# A minibinder at the surface of a DUF6894 domain

Our target was a DUF6894 domain-containing protein from an unclassified Mesorhizobium.

Target sequence: MALYYFDVDDNGTFYPDDEGTECDTFDQVKEEATRALVEIIKDSLPYGDRHKLVIKVREDGGAIVLRASII

Starting binder: NNVDKNMSKAERRAILEKQLEEQMKKVKEQIKNGEGRFPFNPVMPGDPDFIITITVEVPPKYVDPSLVSWIFRMVMMVLDVIIDWFIKKNQ

Predicted structure:
């Protein structure tokens, strides 16, 4: 079990994850990233025609273990 | 004649799914080679200027065959949301 941080860049506005989420496996990290990405784009699309969204997952120590971007 | 305007969500999803299925063939080869960057550029049916750019990056130690099903599912979930928005915007 390790702590992972899901940082969000939503159309230029940065939302760092200061709490983190405990995951036992990388499969759990992937599912949490999917959930976050889908929820954020649902909330963001009604407000604009152009959208850039980046989810960046960091493990303890700051190493990036997953990045997903939508433009 | 408004054929493109009358395209249903299900029809748009099916076209985008077919585009993604074709790109997943390359993803499978990339995973065999240990490559961890997967760019996707699906185009909304009926609007060639509406390109959705999706990029997934995973460090080499996390590259394994389970990425295939996850990428497909995640991308289709994202596209489903974008289709809903696109249809509502063009009503």
């Amino acid at each position: 079990m390790a702590l992972y941080y899901f940082d969000v860049d939503d159309n230029g506005t940065f939302y760092p994850d200061d709490e983190g989420t405990e995951c036992d496996t990388f499969d759990q990290v992937k599912e949490e990233a999917t959930r976050a990405l889908v929820e954020i784009i649902k909330d963001s699309l009604p407000y604009g025609d152009r959208h850039k969204l980046v989810i960046k997952v960091r493990e303890d120590g700051g190493a990036i273990v997953l990045r997903a971007s939508i433009i | 004649n408004n054929v493109d305007k009358n395209m249903s969500k299900a029809e748009r999803r099916a076209i985008l799914e077919k585009q993604l299925e074709e790109q997943m063939k390359k993803v499978k080869e990339q995973i065999k080679n240990g490559e961890g960057r997967f760019p996707f550029n699906p185009v909304m049916p009926g609007d060639p200027d509406f390109i959705i750019t999706i990029t997934v990056e995973v460090p080499p130690k996390y590259v394994d065959p389970s990425l295939v099903s996850w990428i497909f599912r995640m991308v289709m979930m994202v596209l489903d949301v974008i289709i809903d928005w696109f249809i509502k915007k063009n009503q």

Every structure and binding outcome here is a prediction from modelling, and none was measured.

## The helix face and the strand edge

We began with W70F, M74Y and W85D on the binder's second helix. Trp70 had rested against the target's Lys30 and Leu66 and hydrogen-bonded to Lys30 and Thr34. Met74 had touched target Thr34 and Leu37, and Trp85 had lain on target Leu45, bonding to its backbone. Following these mutations, predicted binding was essentially unchanged, so the starting design remained our template. Both tryptophans' hydrogen bonds disappeared, but Tyr74 reached target Ala68, so gains may have offset losses.

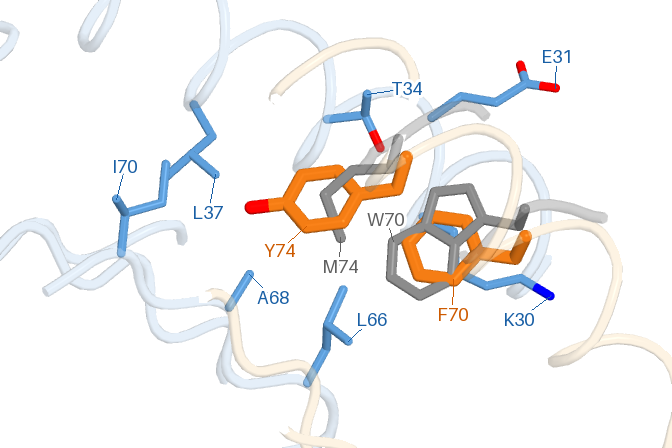
W70F and M74Y near target Lys30, Thr34 and Leu37, with old side chains gray, new ones orange and target residues blue. Throughout, dashed lines are the polar contacts of just the one model drawn; the discussion ignores those that don't recur across predictions.

Next came V56R, E57Q and R73K. Val56, on the binder's second strand, had grazed target residues 66 to 68. Glu57 had paired backbones and formed a salt bridge with target Arg67, while helical Arg73 had bridged to target Glu31. The computed change in binding was a large decrease. No reliable pose emerged, so we could only suspect the disturbed charge pairs or the bulky arginine.

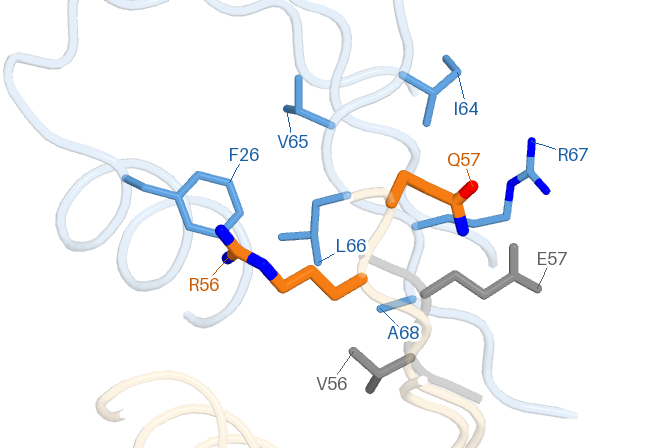
E57Q and V56R, laid onto the template's pose, beside target Leu66, Arg67 and Ala68.

Another variant combined T53F, V56E and R73Y. Thr53 had made a backbone hydrogen bond with target Ile71, Val56 had brushed the same strand, and Arg73 had paired with target Glu31. These mutations produced far weaker predicted binding. Again the model could not place the binder confidently. Both variants had charged position 56 and removed Arg73, so those explanations stayed entangled.

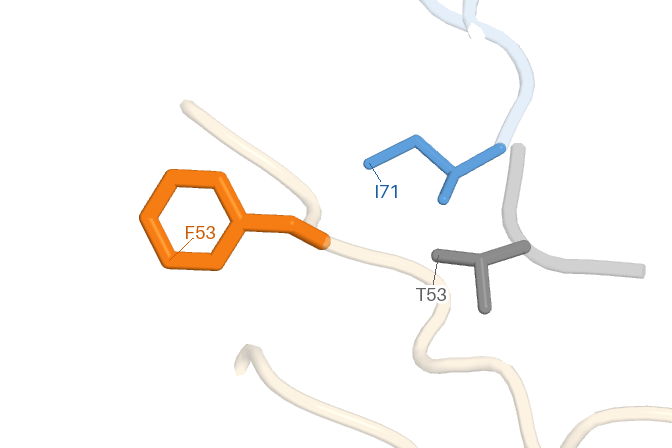
T53F, laid onto the template's pose, beside target Ile71.

## The loop and the far end of the helix

Then we had P59A and W85L. Pro59, in the loop after the binder's strand, had leaned on target Val65, and Trp85 on target Leu45. This variant outperformed the template in predicted binding and replaced it. Ala59 added a backbone hydrogen bond to Val65, while Leu85 kept the packing but lost tryptophan's hydrogen bond. Proline has no backbone NH to donate, so extended strand pairing was a plausible, though unisolated, cause.

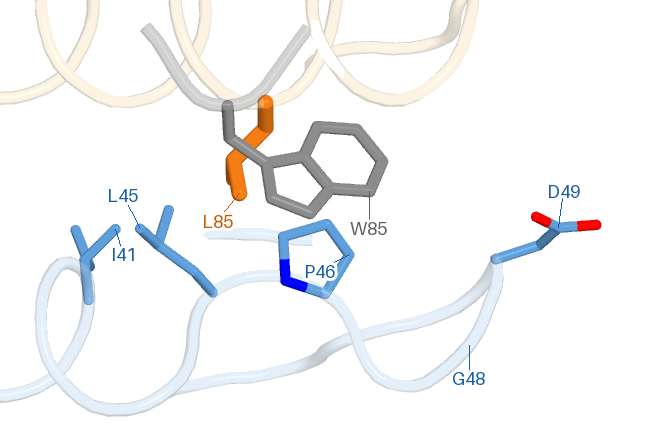
W85L beside target Ile41, Leu45 and Pro46.

S66D, V81I and K89N all lay along the binder's helix. Ser66 had hydrogen-bonded to target Lys30, Val81 had touched target Ile41 and Lys42, and Lys89 had bridged to target Asp49. The computed verdict was an equivalent binder, and the template stayed. Ile81 also reached target Val38, but Asp66 sat near the like-charged target Asp27 and Asn89 found no lasting partner. The two polar contacts seemed dispensable, unless extra packing compensated.

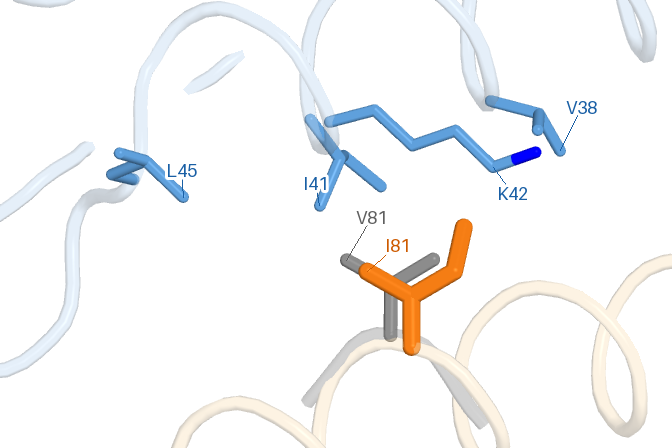
V81I among target Val38, Ile41 and Lys42.

With I51L and V78I, the chemistry changed little. The binder's Ile51 had skimmed target Ile71, and Val78 had nestled against target Leu37, Ile41 and Ile70. Predicted affinity stayed about level, and neither mutation was kept. Both new side chains had the same partners as before, suggesting that the pocket accepted an extra carbon without rewarding it.

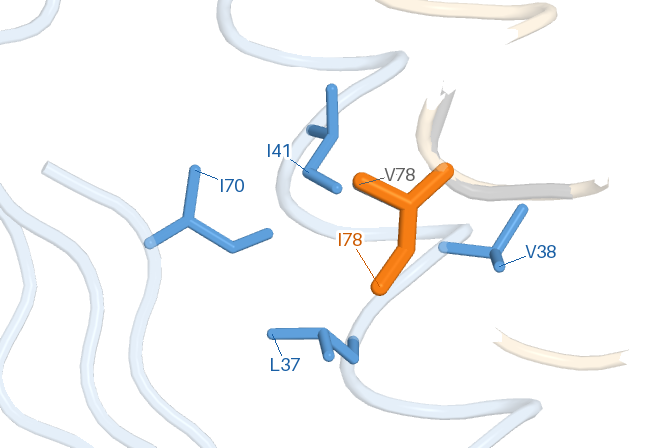
V78I facing target Leu37, Ile41 and Ile70.

## The charged pairs and their neighbours

We turned to E57P, Y62A and R73Y. Glu57 and Arg73 had held the salt bridges to target Arg67 and Glu31, and Tyr62 in the loop had covered target Phe26 and Val65. After these mutations, the complex showed severely impaired predicted binding. Both bridges and the Tyr62 packing vanished, and the strand slipped by two residues, so that binder Thr53 paired with target Ser69 instead of Ile71. Proline's missing NH probably helped break the original register.

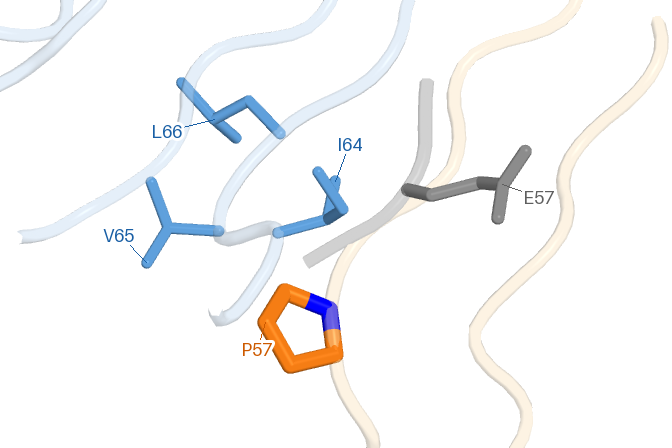
E57P near target Ile64, Val65 and Leu66, with the old binder laid onto the new pose.

The following variant carried E57Q, R73K and M74F. Alongside the same two salt bridges, this changed Met74, which had touched target Thr34. Modelled binding registered a steep decrease. Gln57 kept only its backbone bond, and Lys73, though still positive, no longer held target Glu31. Phe74 added target Leu37 and Ala68, much as tyrosine had in a tolerated variant, so the lost bridges were the likelier cause.

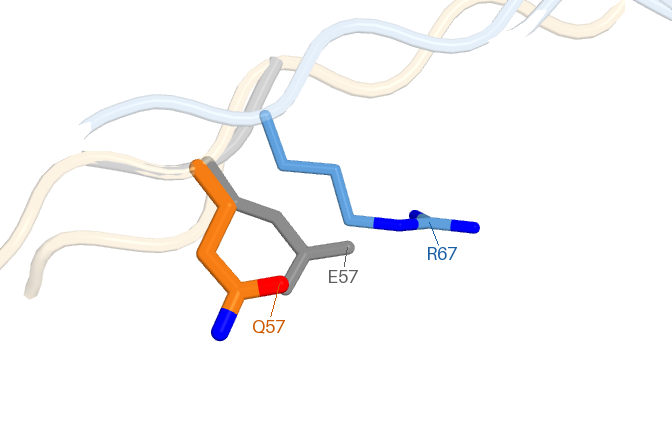
E57Q opposite target Arg67.

Now consider P42F, V58M and I82F. Pro42, on the binder's first strand, had no persistent target contact; Val58 had touched target Phe26, and Ile82 had only brushed target Ile70. The mutations yielded tighter predicted binding, and all three entered the template. Met58 reached target Leu66 as well as Phe26, and Phe82 settled onto Ile70. Larger hydrophobic side chains probably filled gaps at both sites. Phe42 stayed clear of the target, so contacts revealed nothing about its role.

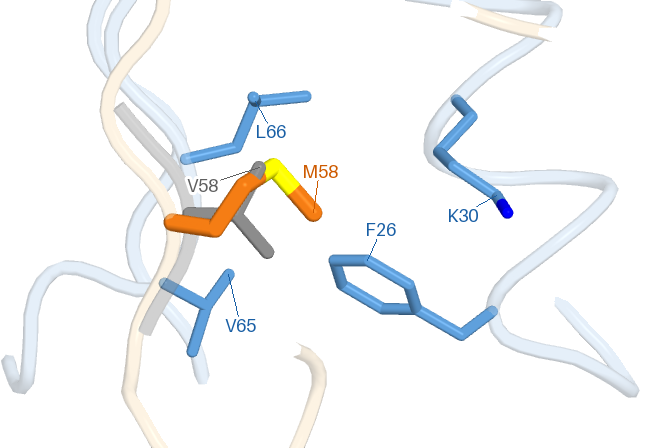
V58M beside target Phe26 and Leu66.

## The rim and the hydrophobic centre

S66D, L85Y and K89E returned us to the helix ends. In this template Ser66 had scarcely met target Lys30, Leu85 had rested on target Leu45, and Lys89 had lacked a regular partner. This variant roughly matched the template in predicted binding and was not adopted. Tyr85 still covered Leu45, and neither acid engaged the target. These peripheral positions appeared tolerant, even of a charge reversal.

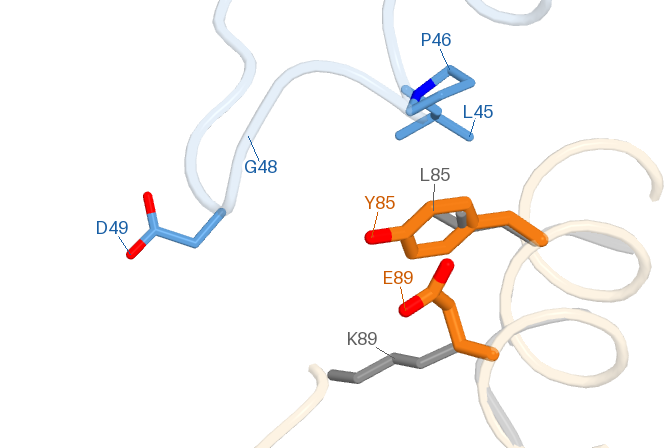
L85Y and K89E near target Leu45 and Asp49.

Next were I54R, V56F and M77H. The binder's Ile54 and Val56 had lightly touched the target's strand, and Met77 had lain against target Thr34 and Val38. The model's verdict was a greatly impaired binder. His77 kept those partners, but the strand slid two residues, opposite to the earlier slip. Arg54 and Phe56 both met target Ile70, with Arg54 close to the positive target Arg50. The original register may have had no room for such bulk.

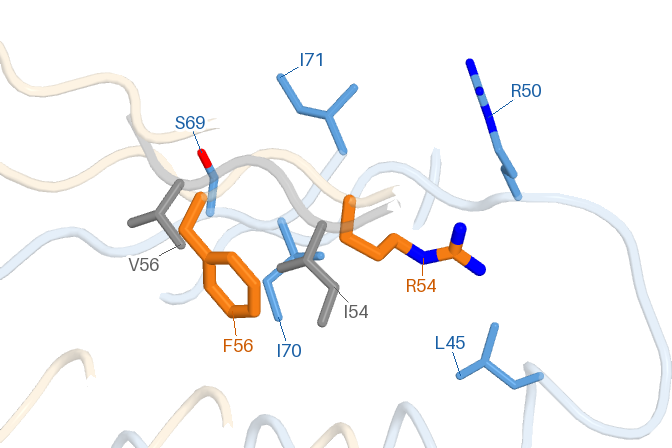
I54R and V56F near target Arg50 and Ile70, with the old binder laid onto the new pose.

Y62A, W70Y and K89H came together. Tyr62 had covered target Phe26 and Val65, Trp70 had contacted target Lys30, Thr34 and Leu66, and Lys89 had been unengaged. Predicted affinity sank far below the template's. Ala62 retained only Phe26, Tyr70 only Lys30, and His89 remained free. Since a variant with phenylalanine at 70 had been tolerated, suspicion fell on losing Tyr62, or on shrinking both aromatics together.

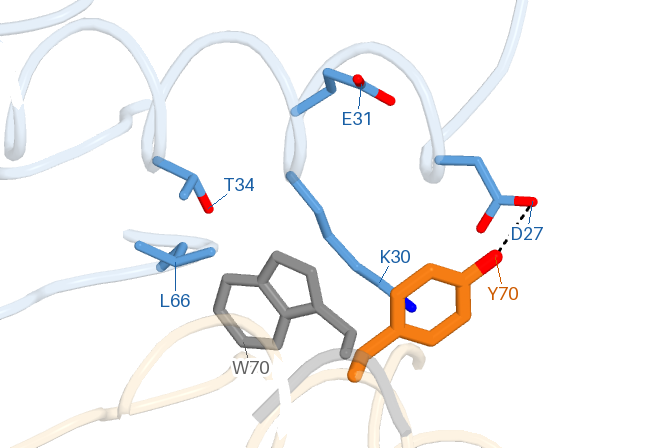
W70Y near target Lys30, Thr34 and Leu66.

Then came T55I, M74L and L85W. Thr55 had paired backbones with target Ser69, Met74 had touched target Thr34, and Leu85 target Leu45. With these mutations the complex showed improved predicted binding, giving us a new template. Ile55 preserved the pairing, Leu74 added target Leu37, and the restored Trp85 regained its bond to the Leu45 backbone. Any of them could have contributed. Tryptophan's return also hinted that P59A had driven the earlier gain.

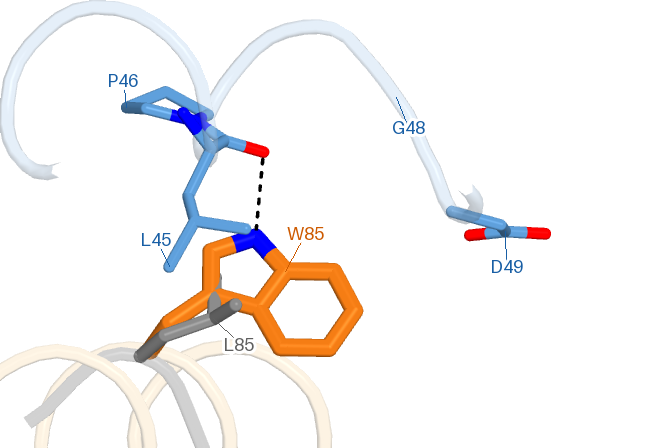
L85W beside target Leu45 and Pro46.

## The patches around target Phe26 and Ile70

M58I and F82I placed isoleucine at two binder sites. Met58 had contacted target Phe26 and Leu66, and Phe82 had by now spanned target Ile41, Leu45 and Ile70. The predicted effect on binding was a decrease, so we kept the template. Ile58 held both partners, whereas Ile82 lost Ile70. That favoured the ring's reach as the explanation, although a poorer fit at 58 remained possible.

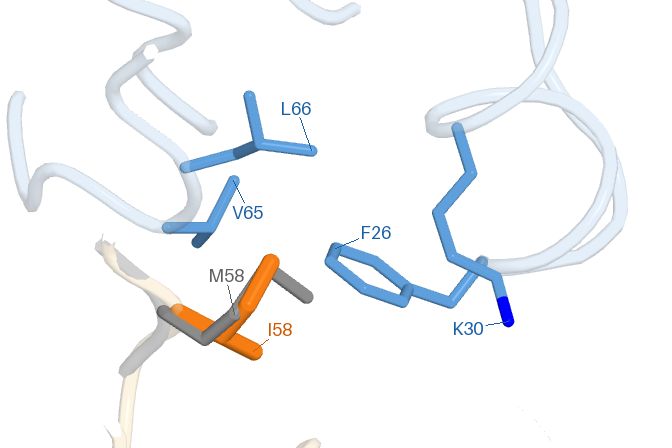
M58I between target Phe26 and Leu66.

We moved on to A59E, Y62R and V81A. Ala59 had bonded to target Val65, Tyr62 had covered target Phe26 and Val65, and Val81 had met target Ile41 and Lys42. These mutations gave weaker modelled binding. Arg62 kept its packing and bridged to the target's Glu59, but the binder's new Glu59 also approached that acid, and Ala81 lost Ile41. Repulsion and thinner packing may have outweighed the new bridge.

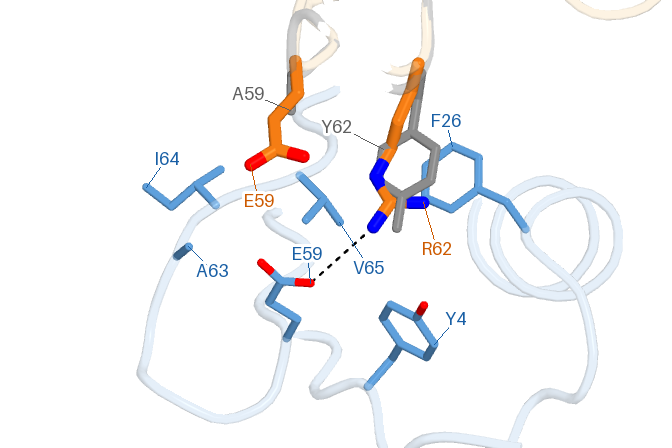
Y62R and A59E near target Phe26, Glu59 and Val65.

## The salt bridges and the helix contacts

E57M and K61N each removed a binder charge. Glu57 had bridged to target Arg67, and Lys61 in the loop to target Glu59. This variant fell far short of the template in predicted binding. Met57 kept the backbone bond and packing, while Asn61 lost contact, although binder Tyr62 picked up a hydrogen bond to target Glu59. The charges themselves therefore seemed important, though we could not apportion the loss.

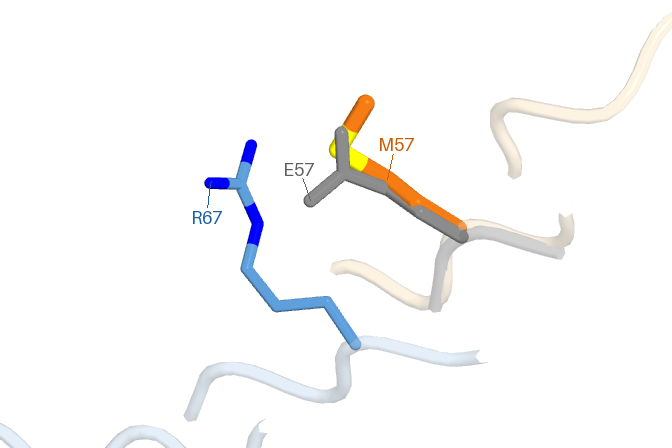
E57M opposite target Arg67.

In V56H, K61Y and F82D, the original Val56 had grazed target Arg67, Lys61 had paired with target Glu59, and Phe82 had covered target Ile41, Leu45 and Ile70. The predicted verdict was a much poorer binder. His56 touched target Leu66, Tyr61 lost its partner, and Asp82 exchanged its hydrophobic contacts for a salt bridge to target Arg50. That bridge apparently could not repay an uncovered greasy patch and the other changes.

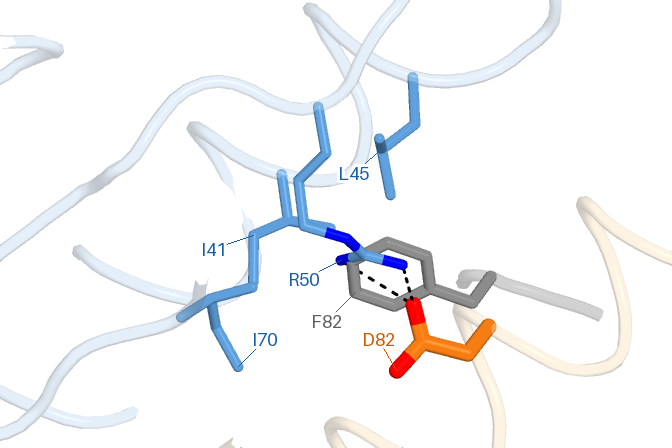
F82D near target Ile41, Leu45, Arg50 and Ile70.

Take A59L, R73H and L74P. Ala59 had bonded to target Val65, Arg73 had paired with target Glu31, and Leu74 had touched target Thr34 and Leu37. Expected affinity dropped well below the template's. Leu59 kept its contacts, but His73 lost the bridge and Pro74 lost Leu37. Binder Trp70 and Met77 also let go of Thr34, consistent with proline distorting the helix.

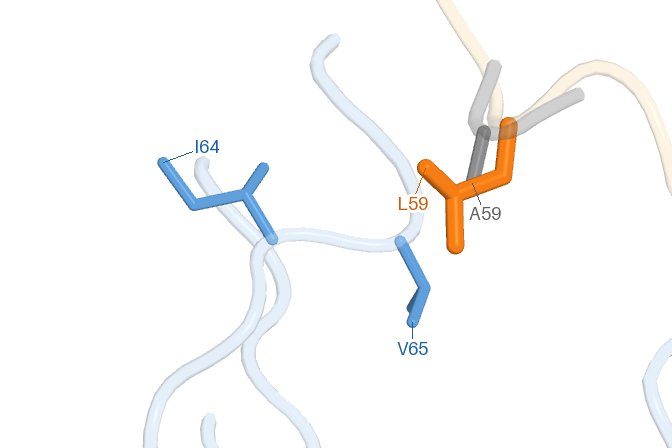
A59L beside target Ile64 and Val65.

## What this target wanted

The best design was the template established by T55I, M74L and L85W. Relative to the start it carried P42F, T55I, V58M, P59A, M74L and I82F, and it was predicted to bind far better, with a confidently modelled interface.

Final binder: NNVDKNMSKAERRAILEKQLEEQMKKVKEQIKNGEGRFPFNFVMPGDPDFIITIIVEMAPKYVDPSLVSWIFRLVMMVLDVFIDWFIKKNQ

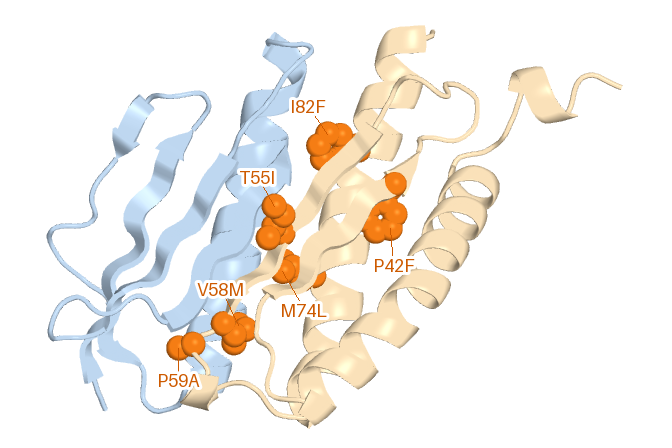
The final complex, with the target pale blue, the binder pale orange and side chains differing from the start as orange spheres.

The predictions favoured a binder strand whose positions 53, 55, 57 and 59 paired backbones with target Ile71, Ser69, Arg67 and Val65, with alanine at 59. They also favoured Glu57, Lys61 and Arg73 opposite target Arg67, Glu59 and Glu31. Every variant replacing one of these fared far worse in the model, although always alongside other mutations.

For packing, the model preferred binder Met58 and Tyr62 over target Phe26, Trp70 near target Lys30 and Leu66, and hydrophobic side chains at 74, 77, 78 and 81 along the target's helix. Phe82 bridged that helix and target Ile70, while Trp85 covered target Leu45. Binder positions 66, 85 and 89 appeared the most forgiving.

The predictions argued against proline within the paired strand or helix, bulky or charged residues at binder positions 54 and 56, alanine at 62 or 81, and an acid at 59 or 82.